The starting design is a minibinder of 88 residues, set against a response regulator from an unclassified Mesorhizobium, possibly just one domain of that protein.

Target: MIEDDLFIAMDVEYMVGECGCVPVGPVSNVEAGLSAVRQNDLDGAVLDVNLGDERVWPVADLLHEQGVPFILATGYSRVEVPERFKECQVLHKPLTEADLFAALDALGLARR

Starting binder: SNFPFYLHAGNAIFFQRGGTSPRRPYMRRFRRLLVRYRVTAEEARERFRRLSKARQKEILDAVERFDREVSAANFNRFADLVEAFLKN

Folding the sequences together gives this model.
């Protein structure tokens, strides 16, 4: 599941780069991702939510705790988004550059 | 997972404002590859899922090498493997 998400990740990385941001990572597992969030001054994140994959929510909790804004990307209905993240900005895949830019802009992260 | 995450934990990309990335020209090349074959990243993922396990591993190894050492040669290997299945 995660290894086949490389295409989505690269395209999101492309879009984030076109908005004037730089990726932090790569990481190879959830623990390394949590460490990256703890060890860096992050300005934002895009979290790709897959059906039945619970690994993203501990990362989302840590980002929220640290006040780092994030966007949820999903190909599914919102039935799987925990109630505590119900008000998070959600983008439906396939992501467009326009939608991602608008979401980043709404969070104050897009370069003008 | 038996495979490393790329640029994210739990399907995430973390980022900072400003700066430059040595990966940026290759991410632009990746986007151009998708455009050339008129596929979205999601469609490319779906085609990848239908490949044999051996072919999937070959592509994952190529991207892991590129992630470890950002270079034209390592990106070209990955891109050639992806292009081979996008042609169908």
């Amino acid at each position: 599941m995660i290894e086949d998400d490389l295409f989505i990740a690269m395209d999101v990385e492309y879009m984030v780069g076109e908005c004037g941001c730089v990726p932090v990572g790569p990481v190879s597992n959830v623990e390394a991702g949590l460490s990256a969030v703890r060890q860096n001054d992050l300005d934002g994140a895009v979290l790709d939510v897959n059906l039945g994959d619970e690994r993203v929510w501990p990362v989302a909790d840590l980002l929220h705790e640290q006040g780092v804004p994030f966007i949820l990307a999903t190909g599914y209905s919102r039935v799987e988004v925990p109630e505590r993240f119900k008000e998070c900005q959600v983008l439906h895949k396939p992501l467009t550059e326009a939608d991602l830019f608008a979401a980043l802009d709404a969070l104050g992260l897009a370069r003008r | 997972s038996n495979f490393p995450f790329y640029l994210h934990a739990g399907n995430a990309i973390f980022f900072q404002r400003g700066g430059t990335s040595p990966r940026r020209p290759y991410m632009r090349r990746f986007r151009r590859l998708l455009v050339r074959y008129r596929v979205t990243a999601e469609e490319a993922r779906e085609r990848f899922r239908r490949l044999s396990k051996a072919r999937q591993k070959e592509i994952l190894d190529a991207v892991e090498r590129f992630d470890r050492e950002v270079s034209a040669a390592n990106f070209n290997r990955f891109a050639d493997l992806v292009e081979a299945f996008l042609k169908n």

The binder holds on in two places. Its loop from N11 to G18 makes backbone hydrogen bonds along the target strands V22–V24 and D43–D48, with binder F14 and F15 among hydrophobic side chains. Its helices gather around the target helix D5–E18, covering target F7, M10 and Y14 while arginines pair with nearby acids. All structures and binding changes here are computed predictions, not observations. Each trial builds on the best design so far, the incumbent.

## Trial 1: position 24

R24N appears inconsequential for predicted binding. In helix 1, binder R24 rests on target G17 and hydrogen-bonds to the backbone of target C21. The shorter asparagine only grazes G17, so that bond seems dispensable. The incumbent stays.

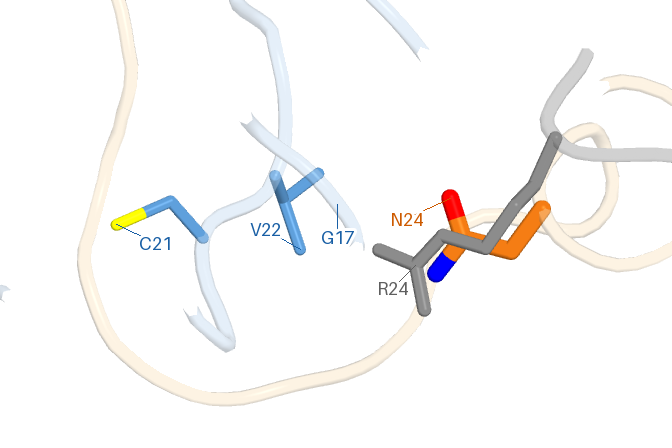
R24N near target G17, C21 and V22, with the old side chain gray, the new one orange and target residues blue. Throughout, dashed lines are the polar contacts of just the one model drawn; only those that persist from model to model count as bonds in the text.

## Trial 2: positions 14 and 24

Relative to the incumbent, F14R+R24Q is predicted to favor complex formation. Binder R14 gives up the phenylalanine's packing on target G33, V37, A45 and V59, but keeps the backbone pairing with V24 and adds hydrogen bonds to the V24 and G25 backbone. Binder Q24 stays on target G17 and bonds to E18 and the Y14 backbone. The pose also shifts, so neither replacement can claim the gain alone. Both carry forward.

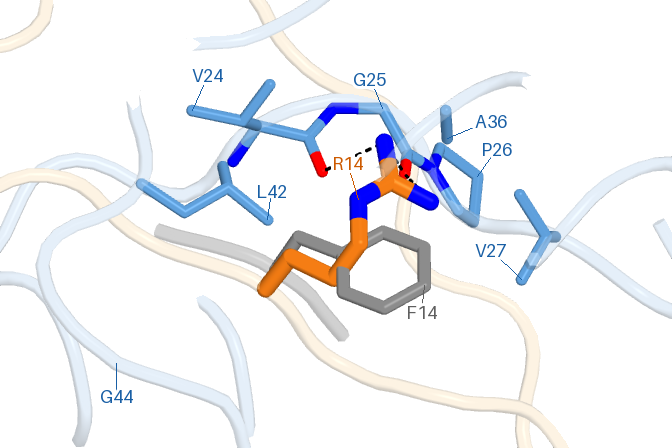
F14R with target V24, G25, A36 and L42.

## Trial 3: positions 13 and 45

Variant I13Q+R45K brings a computed gain in affinity. The binder's loop residue I13 only brushes target V12 and A45, and glutamine makes no lasting contact. In helix 2, binder K45 retains the arginine's packing on target D4 and salt bridge to D5, but leaves F7 and I8. The pose moves again, and these thinner contacts do not explain the gain. This becomes the incumbent.

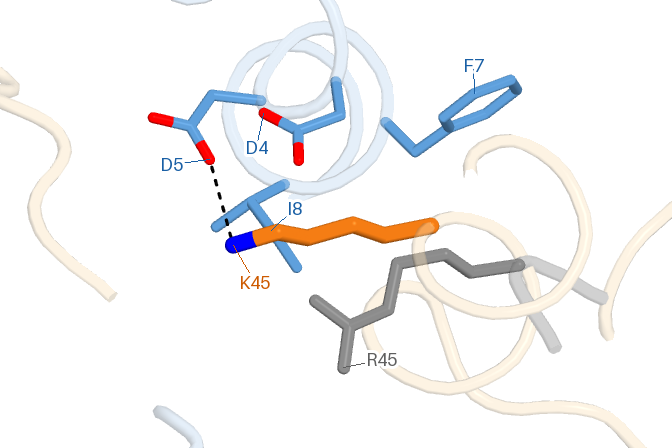
R45K with target D4, D5, F7 and I8.

## Trial 4: positions 13 and 26

The binder with Q13I+Y26F is expected to roughly match the incumbent. Neither the loop position nor the helix 1 position touches the target steadily, before or after, so the added hydrophobicity probably has nothing to work on. Neither is kept.

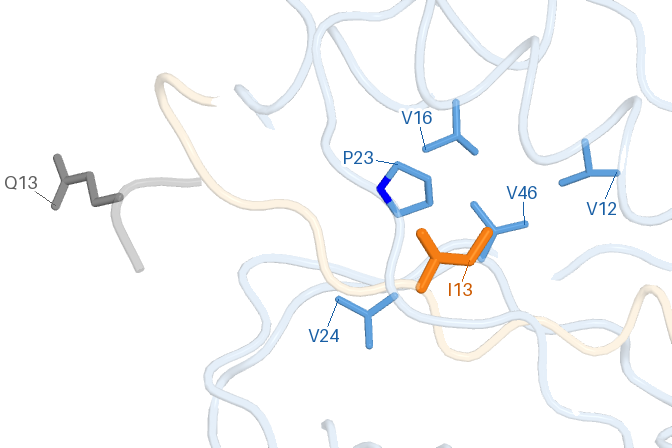
Q13I near target V12, P23 and V46, with the old binder laid onto the new pose.

## Trial 5: positions 5 and 49

The short version for F5W+R49K: likely no change in predicted binding. Binder F5, in strand 1, lies on target V46, and tryptophan extends to K93 and L95. In helix 2, binder K49 still touches target D4 but loses the arginine's salt bridge. The effects may cancel, or both may be small. The incumbent stands.

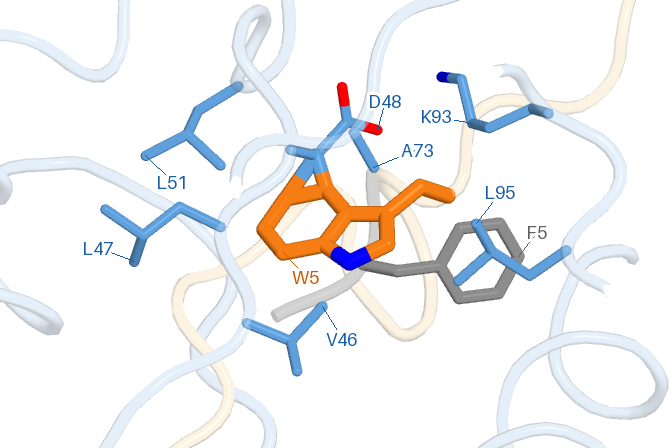
F5W with target V46, K93 and L95, with the old binder laid onto the new pose.

## Trial 6: position 4

P4A appears beneficial to modelled binding. Binder P4, in strand 1, hardly meets target P26 and V27. Alanine forms a backbone hydrogen bond with V27 and packs against target L47 and L51, while binder N2 gains a backbone bond to target D5. Proline lacks an amide hydrogen and restricts the chain, so removing it plausibly lets the strand pair properly. A4 carries forward.

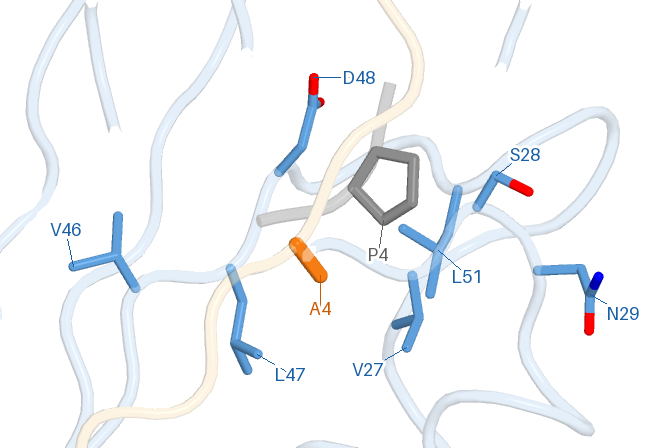
P4A with target V27, L47 and L51.

## Trial 7: positions 13 and 14

Relative to the incumbent, Q13I+R14F is predicted to strongly disfavor complex formation. By now binder Q13 and R14 make no steady target contact. The restored isoleucine barely engages, but F14 pairs with target V24 and settles among V27, V37, L42, V59 and their neighbors. The pose shifts, and binder N2 loses target D5 and G52. My inference is that a hydrophobic loop competes with strand 1 for the same site, which would make these handsome contacts costly. The pair is dropped.

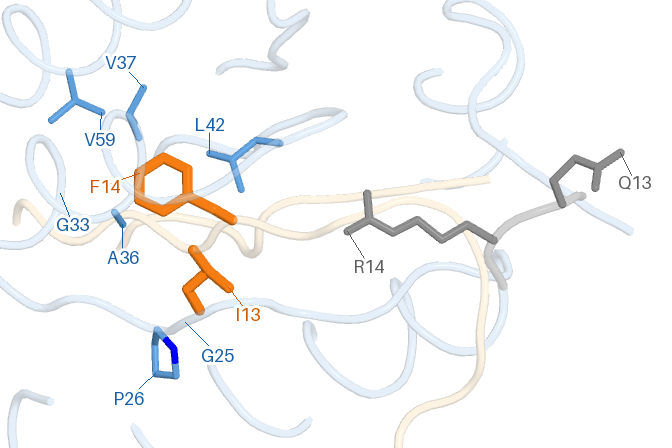
R14F and Q13I near target G33, V37, L42 and V59, with the old binder laid onto the new pose.

## Trial 8: positions 13 and 83

For variant Q13I+E83D, computed affinity is essentially unchanged. Binder positions 13 and 83, the latter in helix 4, stay off the interface with either side chain. Isoleucine is tolerated again, which points suspicion in trial 7 toward F14 or the combination. Nothing carries forward.

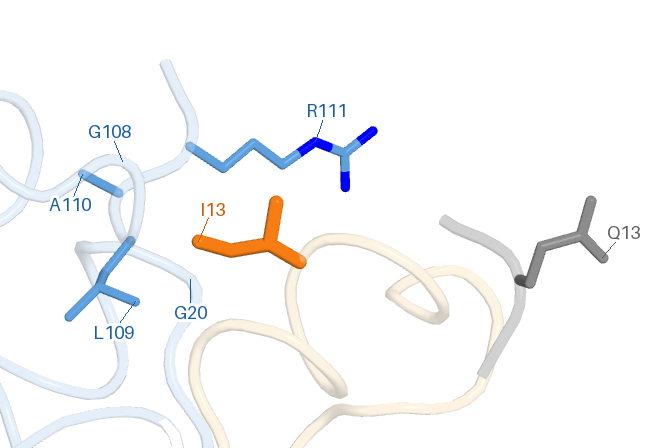
Q13I near target G20, L109 and R111, with the old binder laid onto the new pose.

## Trial 9: position 12

The binder with A12Q is predicted to be about level with the incumbent. Its loop residue A12 just grazes target R111, and glutamine finds no steady partner, so little seems at stake. Alanine stays.

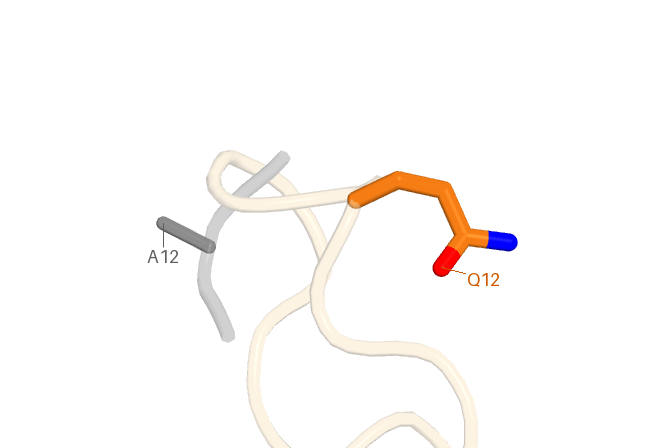
A12Q, with the old binder laid onto the new pose and no target residue close enough to draw.

## Trial 10: positions 9 and 13

In short, A9G+Q13I likely binds worse in the model. Binder A9, in strand 1, makes a backbone bond to target D43 and packs on D43 and L109. Glycine holds none of this, and binder I13 adds no contact. The pose shifts and binder N2 releases target D5 and G52, suggesting a disturbance along the whole strand. The incumbent remains.

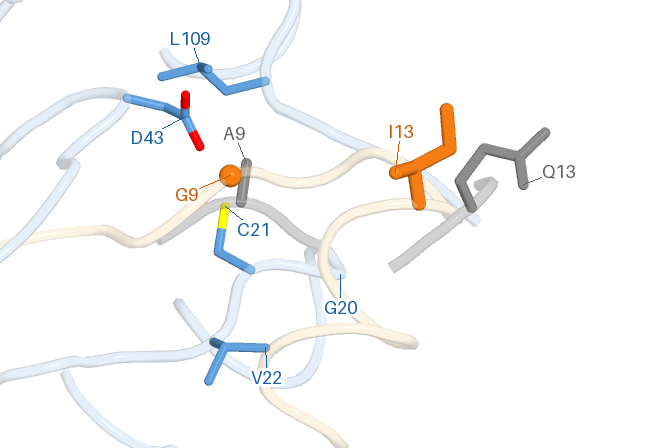
A9G and Q13I, with target V22, D43 and L109.

## Trial 11: position 9

A9G alone appears to make little difference to predicted binding. Binder G9 loses the methyl group's packing but this time keeps the backbone bond to target D43. The previous loss therefore seems to need both replacements, perhaps because a more flexible strand is easier for a hydrophobic loop to unsettle. A9 is retained.

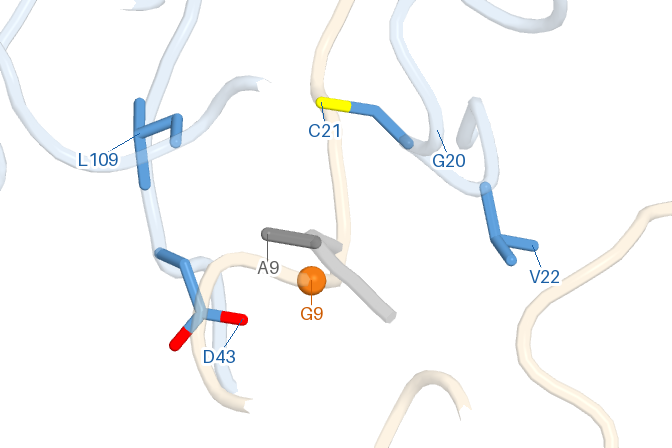
A9G with target D43 and L109.

## Trial 12: position 7

Relative to the incumbent, L7V seems to leave modelled complex formation unaffected. Binder V7 no longer reaches target V16 and A45, but preserves the leucine's packing on C21 and G44 and backbone bonds with D43 and G44. Valine suits strands, and pairing may matter more here than reach. L7 stays.

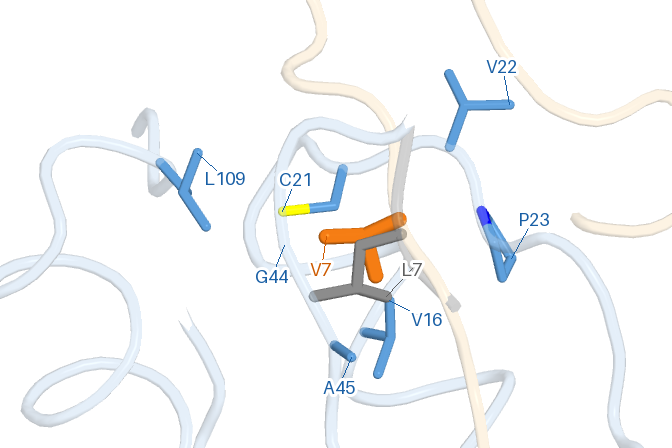
L7V with target V16, C21, G44 and A45.

## Trial 13: position 4

Variant A4R shows a predicted loss in affinity. Binder R4 forfeits alanine's backbone bond with target V27 and its snug contact with L47 and L51, merely skimming the surface. Arginine has the amide hydrogen that proline lacks, so that is apparently not enough: the side chain probably must also be small or nonpolar. Alanine is kept.

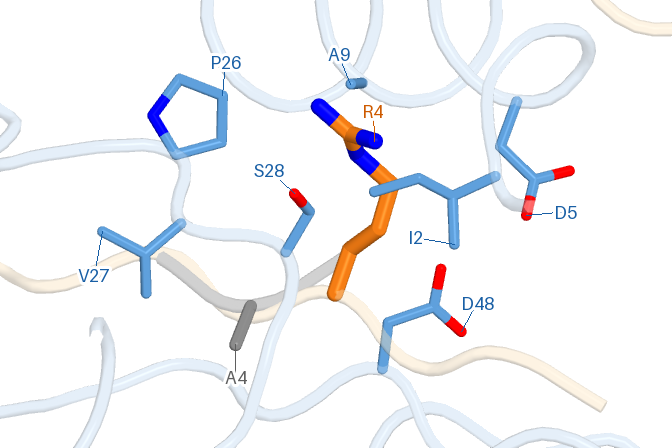
A4R with target P26, V27 and D48.

## Trial 14: positions 2 and 23

The binder with N2I+R23E is expected to fall far short of the incumbent. Binder I2, just ahead of strand 1, keeps the backbone bond to target D5 but loses asparagine's hold on G52. In helix 1, R23E turns a salt bridge with target E13 into an encounter of like charges, and the binder's R31 bridge to target E97 also goes. Repulsion is a plausible cause, though it is not isolated. Both are discarded.

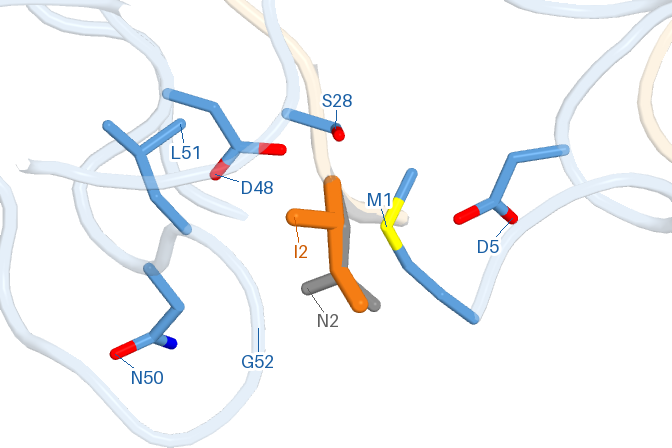
N2I with target D5, L51 and G52.

## Trial 15: positions 48 and 78

The short version for F48V+F78K: likely much worse binding, by prediction. Binder F48 in helix 2 covers target D4 and F7, and binder F78 in helix 4 covers L6 and M10. The variant cannot be placed reliably, so its contacts are unknown. Shrinking one ring and trading the other for a charge presumably spoils this hydrophobic cradle, or the binder's own fold. The incumbent holds.

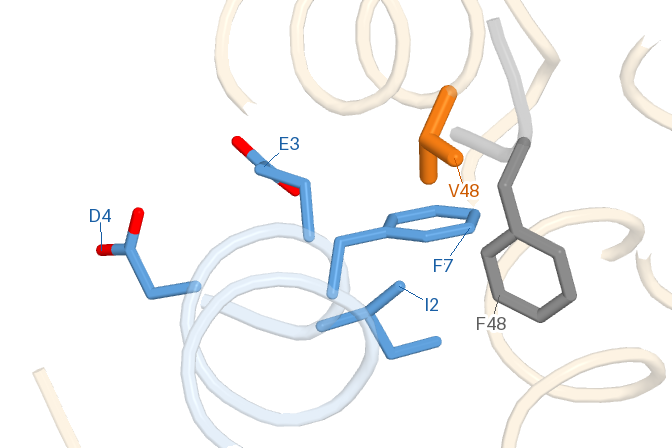
F48V with target E3, D4 and F7.

## Trial 16: positions 23 and 27

R23Q+M27H appears highly detrimental to computed binding. Binder Q23 loses the salt bridge to target E13. A turn along helix 1, the more polar H27 still touches target E13 and Y14 but loses methionine's packing on M10. Either could matter, though this loss and that of trial 14 both involve removing R23. Neither is adopted.

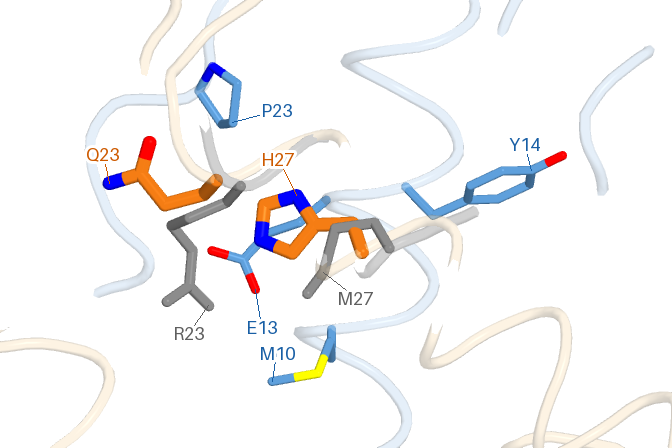
M27H and R23Q with target M10, E13 and Y14.

## Trial 17: positions 42 and 48

Relative to the incumbent, E42A+F48L leaves predicted complex formation about the same. In helix 2, binder A42 nearly withdraws from target I8, while L48 leaves D4 but stays on F7, which binder F78 now also touches. Leucine seems sufficient here, so trial 15 may reflect valine's shorter reach, the lysine, or both. The incumbent is unchanged.

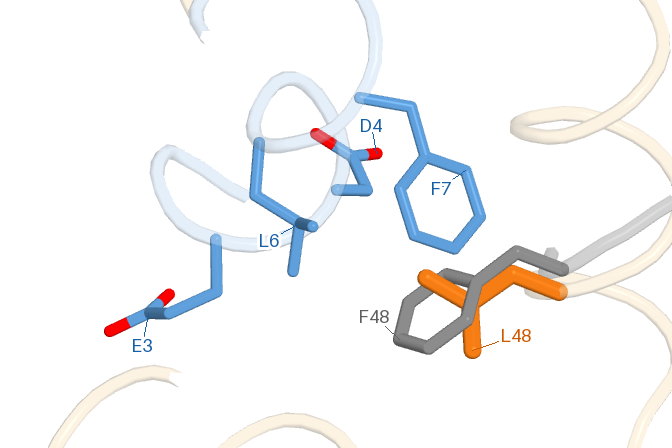
F48L with target D4 and F7.

## The overall best

The design from trial 6, carrying P4A+I13Q+F14R+R24Q+R45K, is predicted to bind far better than the start, with a confidently modelled interface.

Final binder: SNFAFYLHAGNAQRFQRGGTSPRQPYMRRFRRLLVRYRVTAEEAKERFRRLSKARQKEILDAVERFDREVSAANFNRFADLVEAFLKN

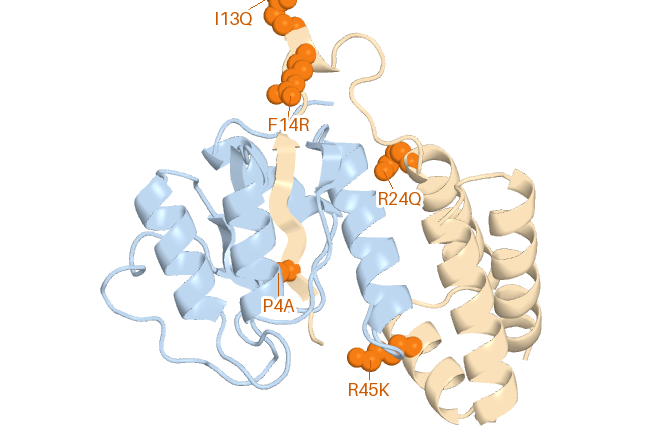
The final complex, with the target pale blue, the binder pale orange and side chains that differ from the start as orange spheres.

## What this target wants

The predictions favor a well-paired strand along the target's V22–V27 and D43–D48 segments. Binder residues 3–10 now do the job that 11–18 did at the start, with Y6 in much the same hydrophobic site as the original F14. Binder F3, F5 and L7 add nonpolar packing, and position 4 does best with alanine rather than proline or arginine. Restoring I13 and F14 together, or combining I13 with G9, is disfavored.

On the target helix, the models favor hydrophobic cover for L6, F7 and M10 from binder M27, F30, F48, F78, V82 and F85, with leucine tolerated at 48. Around that patch, basic residues meet target acids: binder R23 with E13, R28 with E18, R31 with D11 and E97, and K45 with D5. Several of these were never varied, and the large losses all come from paired replacements. With that caution, the predictions argue for keeping N2, avoiding an acid opposite target E13, and keeping polar or charged side chains off target L6 and M10.